Editing a minibinder against a laminin G domain-containing protein from Acidobacteriota

Target: MKLVAILATAAAILSAADTLEIFGRQWIVPVATDWQVVQEDGTQVLRLVKNRGPLPGPRRPIQFALADARDLGDVTVELDVKPLGSSLLLVFAYRDEAHFNYAHLSTDTAVKQPAHNGIFHVYGGERVRISADRGPAAFHERGRWHHVKLTHDAATGAVGVIVDGESVPALQAVDLSLGTGKVGVGSFDETGEFKNIRITTTESGSVQR

Starting binder: MSAADQALLSDALDMLEFAIQESPEGKNGPLAKKLRRIIKMAYEAWETGDFSEARDAYEAFLNS

A model of the two together, with the target as the first chain:
């Protein structure tokens, strides 16, 4: 890599915008250089392209694309997800980098990998599992599109995830400590792709009855 | 300083250290010395969490 290109790359990293537009929405992307918008088969795909190792501090995910949707009640997030490693996540009730919940979808069961395939809670520190630690893996295999639906009921605190039309027992939980917040997609440390993201909230959805 | 900012800074510092290796007058040349000073400012700011001075110094360097 030539010197001018190296200096330009460092400048681009330090100047990277923390937003992007895709799926008819503006997204906040805290680690913007980890993400790309690409075209595949006539559709836009949001691709997470950086595999990251652990950083100093509490062990929790940092690689997000957060939608501008406001969660004032119930939220439904429906999308297609392709893991290129073992796992990706859906974040919900996101307030800031230290206060959020996420659904960790993986090809590994929680029995095989205790930090995989579950609902996790972040409240000022390291993530903590709040769902059951057994049941089948959410993803069937790497490199394949899965159809995923996450629902969160703000009144009861209930969250659940359906993958390819089937409920995933390890991806169900109840949490009333965070309430409402932003939703999004991301990863703990592995790469993958997201497309066809649709988000329905109480303020925008007539199906809330 | 947020963990997201730490990740971006770490990536940028890695690139600057690579730029030092590619410096035309070598690791003790004037370009390498300027880059090391910026890198040192960024590492010192790691303890305080305020990287604005290091970023401004790098932008001034690029515009000089």

All structures and binding outcomes here are computer predictions, not measurements.

1. Q: How does the binder fare with p.Gln6Phe and p.Met15Leu, both in helix 1? A: Predicted binding is weaker. In the parent sequence, Gln6 only grazes target Pro56, while Met15 lies against target Met1, Ile6, Thr9 and Ala10. Branched leucine may fit that patch less well than flexible methionine, but the variant has no reliable pose to show this.

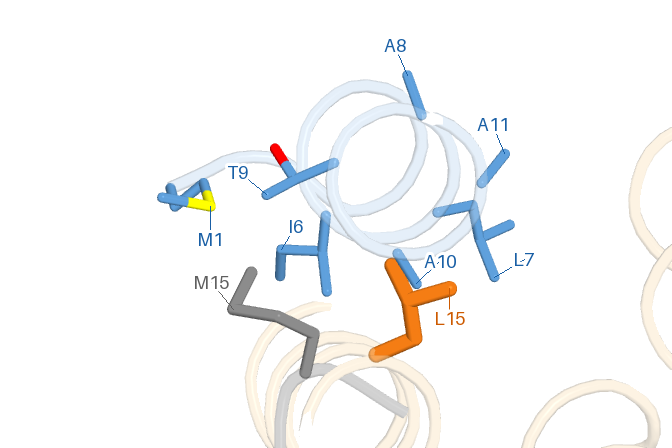
The edit p.Met15Leu, overlaid on the parent pose near target Ile6, Thr9 and Ala10, with the old side chain gray, the new one orange and target residues blue. Each close-up shows one of several predicted models, with close polar atoms joined by dashes; the text goes by what most predictions agree on, which may be fewer bonds.

2. Q: What follows from p.Ala4Ser, p.Gln6Asn, p.Asp11Gly and p.Phe18Leu in helix 1? A: The set is predicted to diminish binding. The parent's Asp11 forms salt bridges with target Lys50 and Arg52, while Ala4 touches target Pro30 and Phe18 touches target Met1 and Ile6. The new contacts are uncertain, but glycine cannot form salt bridges and tends to loosen a helix, making it a plausible cause.

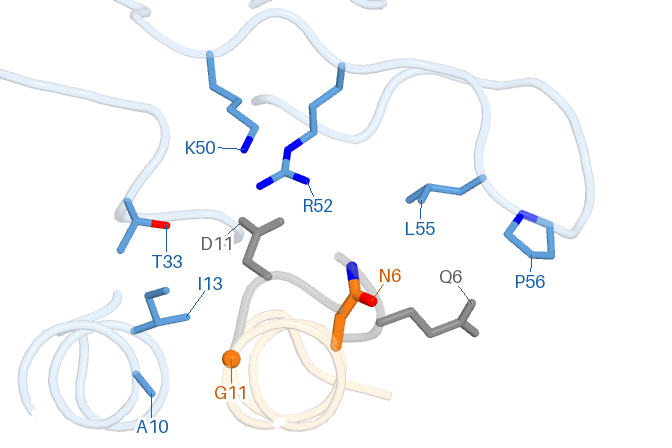
The edits p.Gln6Asn and p.Asp11Gly, overlaid on the parent pose near target Lys50, Arg52 and Pro56.

3. Q: What about p.Ala7Ile and p.Asp11Trp in helix 1, with p.Tyr58Leu in helix 3? A: The modelled interaction gets weaker. The parent's Ala7 sits at the edge of target Val31, Arg52, Leu55 and Ile62. Its Tyr58 hydrogen-bonds to the backbone of target Leu7 and covers that residue, Ala10, Ala11 and Leu14. No dependable pose emerges, though added bulk at 7 and 11 could crowd the target loops, and tryptophan lacks aspartate's charge.

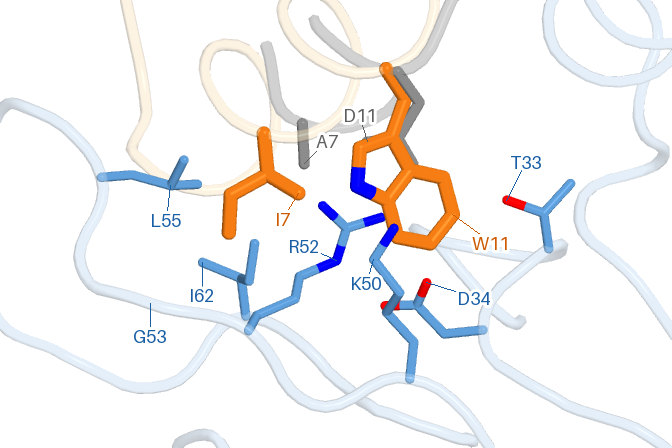
The edits p.Asp11Trp and p.Ala7Ile, overlaid on the parent pose near target Asp34, Lys50, Arg52 and Ile62.

4. Q: What happens when p.Asp11Gly is paired with p.Arg55Phe in helix 3? A: The pair is predicted to be deleterious. The parent's Arg55 merely brushes target Leu14, so the loss of Asp11's salt bridges is the likelier explanation. The variant cannot be placed with confidence, and neither edit is isolated.

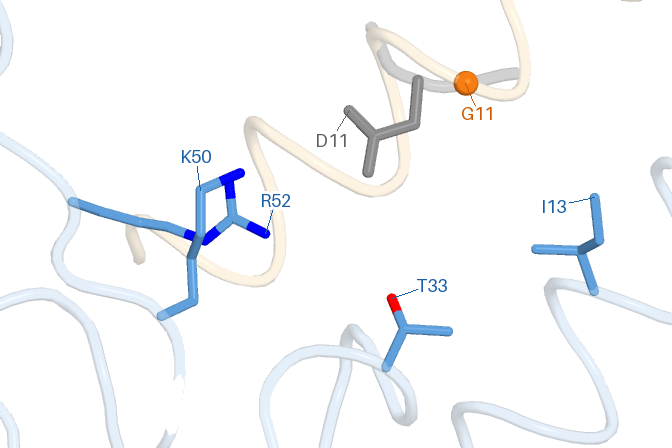
The edit p.Asp11Gly, with target Ile13, Thr33, Lys50 and Arg52.

5. Q: How do p.Ala3Pro, p.Ala12Leu and p.Phe18Ile in helix 1 combine with p.Tyr58Lys? A: They are predicted to be damaging. In the parent, Ala3 makes a backbone hydrogen bond to target Glu97, and Ala12 nestles against target Ile13 and Leu14. The new pose is unresolved. Proline has no backbone NH to donate, leucine may be too large at 12, and lysine would bring charge to the nonpolar face that Tyr58 covers.

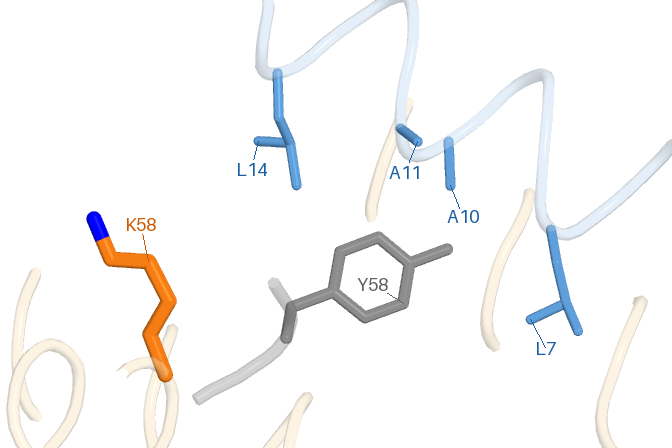
The edit p.Tyr58Lys, overlaid on the parent pose near target Leu7, Ala10, Ala11 and Leu14.

6. Q: What is the effect of p.Ala4Asp, p.Leu8Ala and p.Phe18Leu in helix 1? A: They are predicted to be tolerated, with no clear gain, so the parent sequence stays. The parent's Leu8 rests on target Ile13 and Val31, and Phe18 on target Met1 and Ile6. Neither position seems to need its full bulk, although the variant's own pose is too uncertain to interpret.

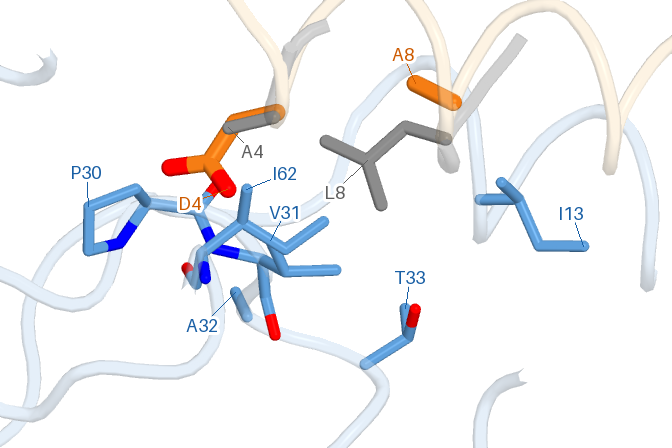
The edits p.Leu8Ala and p.Ala4Asp, overlaid on the parent pose near target Ile13, Pro30 and Val31.

7. Q: What do p.Ser2His, just before helix 1, and p.Gln6Asp, p.Met15Tyr and p.Ala19Val, within it, do together? A: Predicted binding is weaker. The parent's Ser2 and Gln6 are peripheral, whereas Met15 and Ala19 lie on the target's N-terminal helix, Ala19 against Leu7. A rigid ring and a branched side chain might push the helices apart, but there is no trustworthy pose to check.

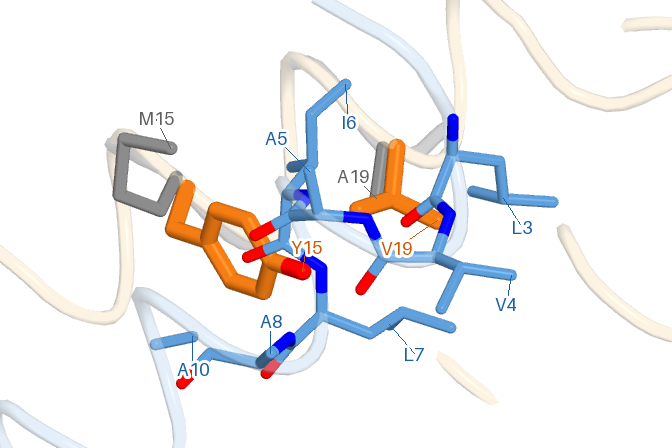
The edits p.Met15Tyr and p.Ala19Val, overlaid on the parent pose near target Ile6, Leu7 and Ala10.

8. Q: How does p.Glu22Arg in helix 1 fare with p.Leu35Phe in helix 2? A: The combination is predicted to diminish binding. The parent's Glu22 leans on target Ile6, and Leu35 on target Leu7. The variant's placement is uncertain. Phenylalanine may crowd the site, but the contacts do not explain why charge at 22 would matter.

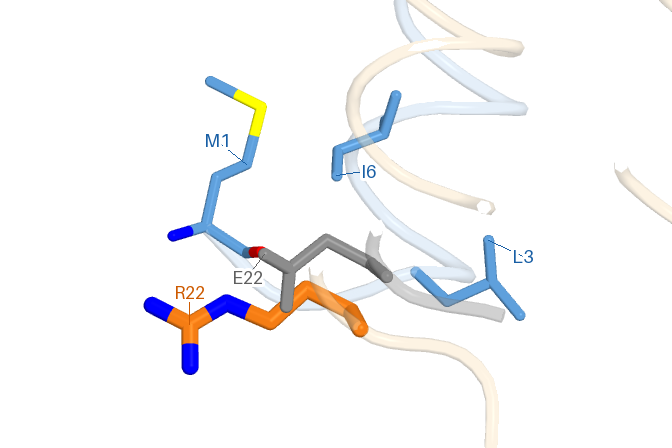
The edit p.Glu22Arg, overlaid on the parent pose near target Met1, Leu3 and Ile6.

9. Q: What results from p.Leu8Val, p.Leu9Ile and p.Phe18Ile in helix 1, plus p.Glu47Ala in helix 2? A: The set is predicted to be beneficial, and all four edits enter the parent sequence. Val8 keeps leucine's contacts with target Ile13 and Val31. Ile18 keeps target Ile6 but gives up target Met1. Positions 9 and 47 have no persistent target contact before or after. Compact hydrophobic side chains appear sufficient at 8 and 18, though the contacts do not account for the gain.

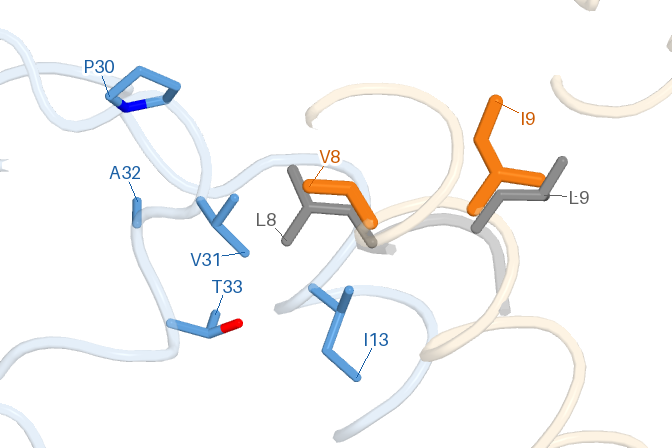
The edits p.Leu8Val and p.Leu9Ile, with target Ile13, Pro30 and Val31.

10. Q: What about p.Met15Ile and p.Glu22Asp in helix 1, with p.Phe61Tyr in helix 3? A: The modelled interaction gets much weaker. The parent's Met15 spans target Ile6, Thr9 and Ala10, Glu22 meets target Ile6, and Phe61 meets target Leu7. The edits look conservative, yet they add branching, shorten a side chain and bring a hydroxyl to a nonpolar contact. Without a reliable pose, any could be responsible.

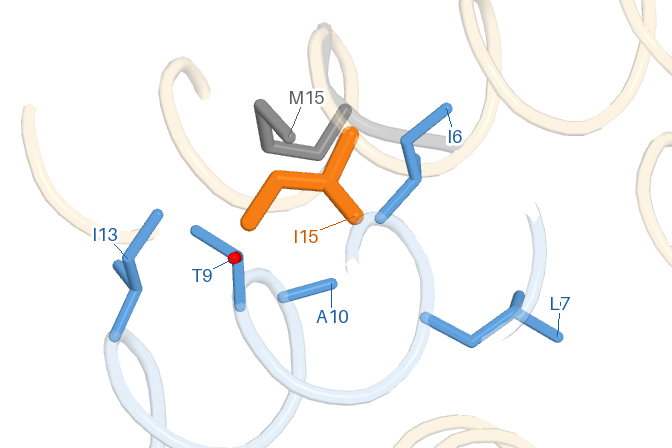
The edit p.Met15Ile, overlaid on the parent pose near target Ile6, Thr9 and Ala10.

11. Q: How do p.Asp11Ile and p.Leu16Thr in helix 1 fare with p.Leu31Gln and p.Leu35Met in helix 2? A: They are predicted to be severely damaging. In the parent, Leu16 skims target Leu7 and Ala10, Leu31 touches target Leu3, and Leu35 touches target Leu7. The new arrangement is unclear. Isoleucine at 11 could still lie against target Ile13, but cannot pair with target Lys50 or Arg52, which may explain the drop.

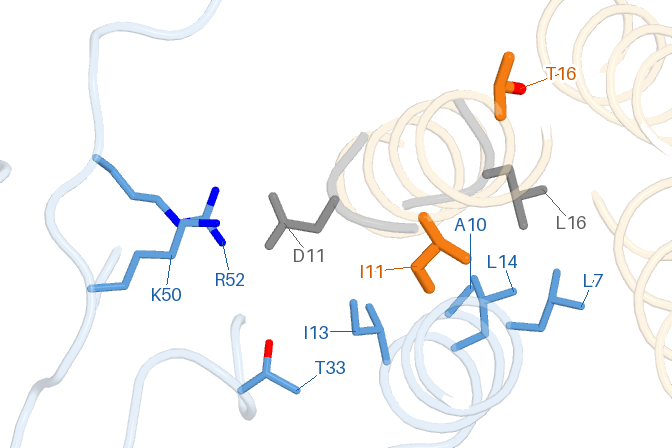
The edits p.Asp11Ile and p.Leu16Thr, overlaid on the parent pose near target Leu7, Ile13, Lys50 and Arg52.

12. Q: What comes of p.Ala4Tyr with p.Asp11Gln in helix 1? A: Predicted binding is far weaker, and no pose is dependable. Glutamine is polar but neutral, so hydrogen bonding alone may not replace Asp11's salt bridges. Tyrosine could also be too large where Ala4 meets target Pro30.

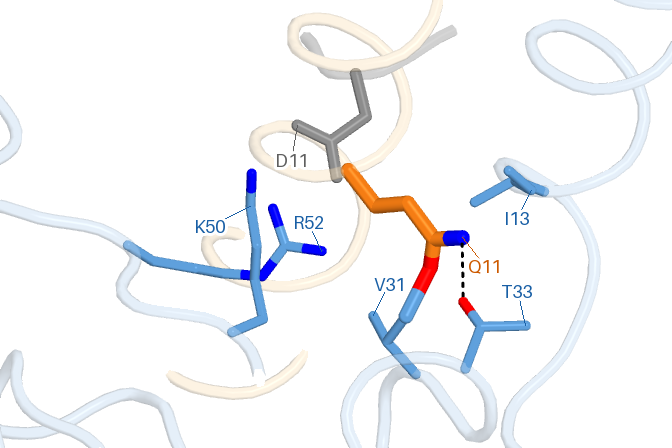
The edit p.Asp11Gln, with target Ile13, Lys50 and Arg52.

13. Q: What do p.Ala3Leu, p.Ala12Trp and p.Glu22Leu do in helix 1? A: They are predicted to diminish binding sharply. The parent's Ala3 bonds to target Glu97 through its backbone, Ala12 abuts target Leu14, and Glu22 touches target Ile6. The variant's contacts are unknown, but tryptophan may overfill a space suited to alanine, as leucine may have in variant 5.

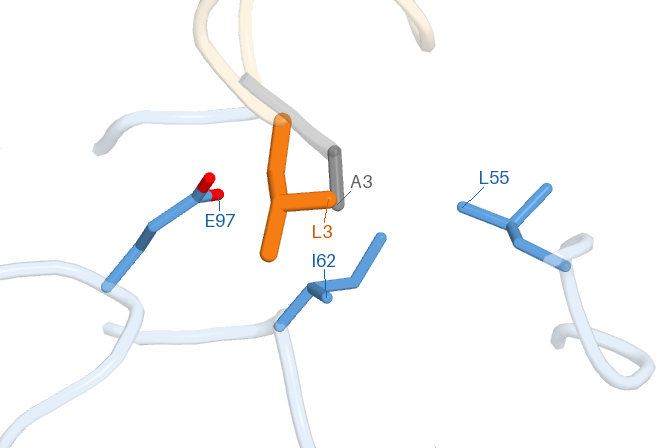
The edit p.Ala3Leu, overlaid on the parent pose near target Leu55, Ile62 and Glu97.

14. Q: What is the effect of p.Ala42Leu and p.Thr48Ser in helix 2, with p.Tyr58Val? A: They are predicted to be advantageous, and all three join the parent sequence. Val58 loses tyrosine's hydrogen bond to target Leu7 but still covers target Ala10 and Ala11. Leu42 newly grazes target Leu14, while position 48 still makes no lasting contact. Elsewhere, binder Phe51 and Arg55 settle onto target Leu14, and Arg55 also onto target Ser15, while binder Val8 leaves target Val31 and binder Leu35 leaves target Leu7. A smaller residue at 58 may let the helices reseat, but it is not tested alone, and leucine there accompanied a loss in variant 3.

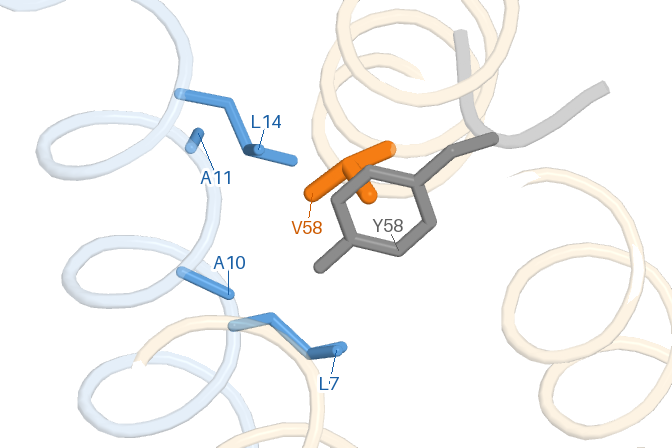
The edit p.Tyr58Val, with target Leu7, Ala10, Ala11 and Leu14.

15. Q: How does p.Ala7Glu fare with p.Glu22Asn in helix 1? A: The pair is predicted to be strongly deleterious. The parent's Ala7 now fits against target Val31 and Arg52. Glutamate might seem a partner for that arginine, but may be too large for the space. Asparagine may also fall short of target Ile6, which Glu22 reaches. The pose is too uncertain to decide.

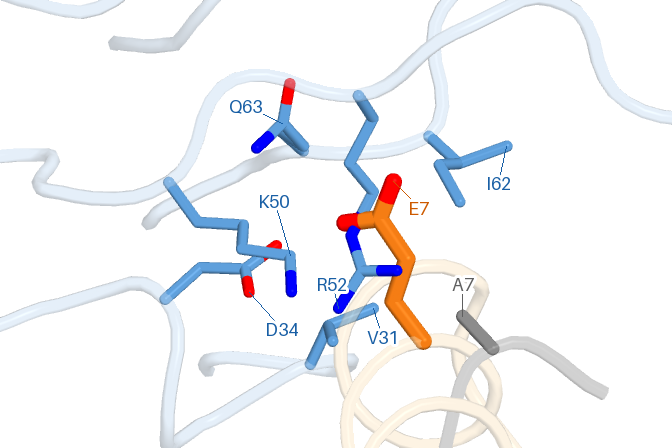
The edit p.Ala7Glu, overlaid on the parent pose near target Val31, Asp34, Lys50 and Arg52.

16. Q: What follows from p.Leu31Asp and p.Arg37Lys in helix 2? A: The pair is predicted to boost binding, and both edits are kept. Leu31 rests on target Leu3, whereas Asp31 only brushes it. Position 37 has no stable target contact either way, and binder Ala19 loses its contact with target Leu7. These changes do not explain the gain, but suggest that a hydrophobic residue at 31 is dispensable.

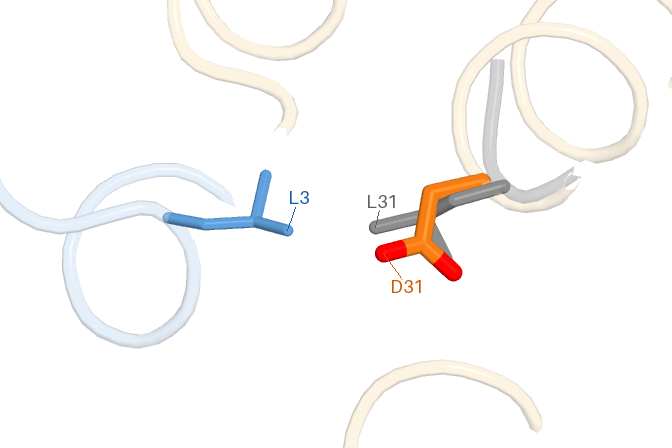
The edit p.Leu31Asp, with target Leu3.

The best design carries the edits of variants 9, 14 and 16. Its predicted binding is far stronger than the starting binder's, and its interface is modelled with confidence.

Final binder: MSAADQAVISDALDMLEIAIQESPEGKNGPDAKKLRKIIKMLYEAWASGDFSEARDAVEAFLNS

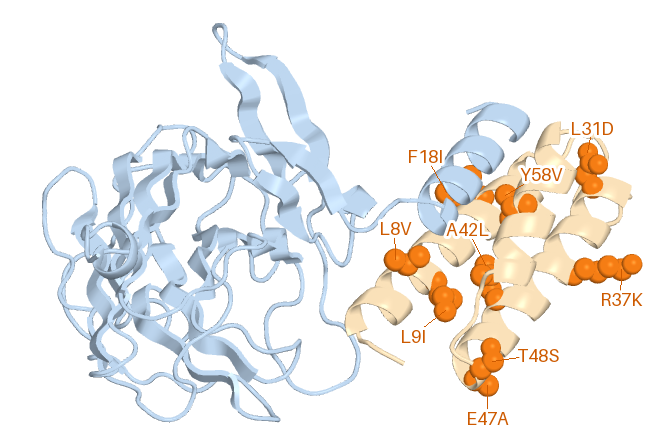
The whole final complex, with the target pale blue, the binder pale orange and side chains that differ from the start as orange spheres.

The predictions favor a binder that holds the target's hydrophobic N-terminal helix between helices 1 and 3. In helix 1, they favor flexible Met15 against target Ile6, Thr9 and Ala10, compact Val8 against target Ile13, and Ile18 and Glu22 against target Ile6. In helix 3, small, nonpolar Val58 covers target Ala10 and Ala11, Phe61 meets target Leu7, and Leu62 meets target Val4, Leu7 and Ala8. Binder Phe51 and Arg55 cover target Leu14, and binder Glu59 hydrogen-bonds to target Ser15.

At the target's loops, the predictions favor negatively charged Asp11 for target Lys50 and Arg52, despite the like charge of target Asp34 nearby, and Ala3 with its backbone bond to target Glu97. They disfavor removing the charge at 11, adding bulk at 3, 7 or 12, placing a large ring at 4, and replacing Met15 or Glu22. Because every variant combines edits, these preferences are inferred from recurring patterns and contacts.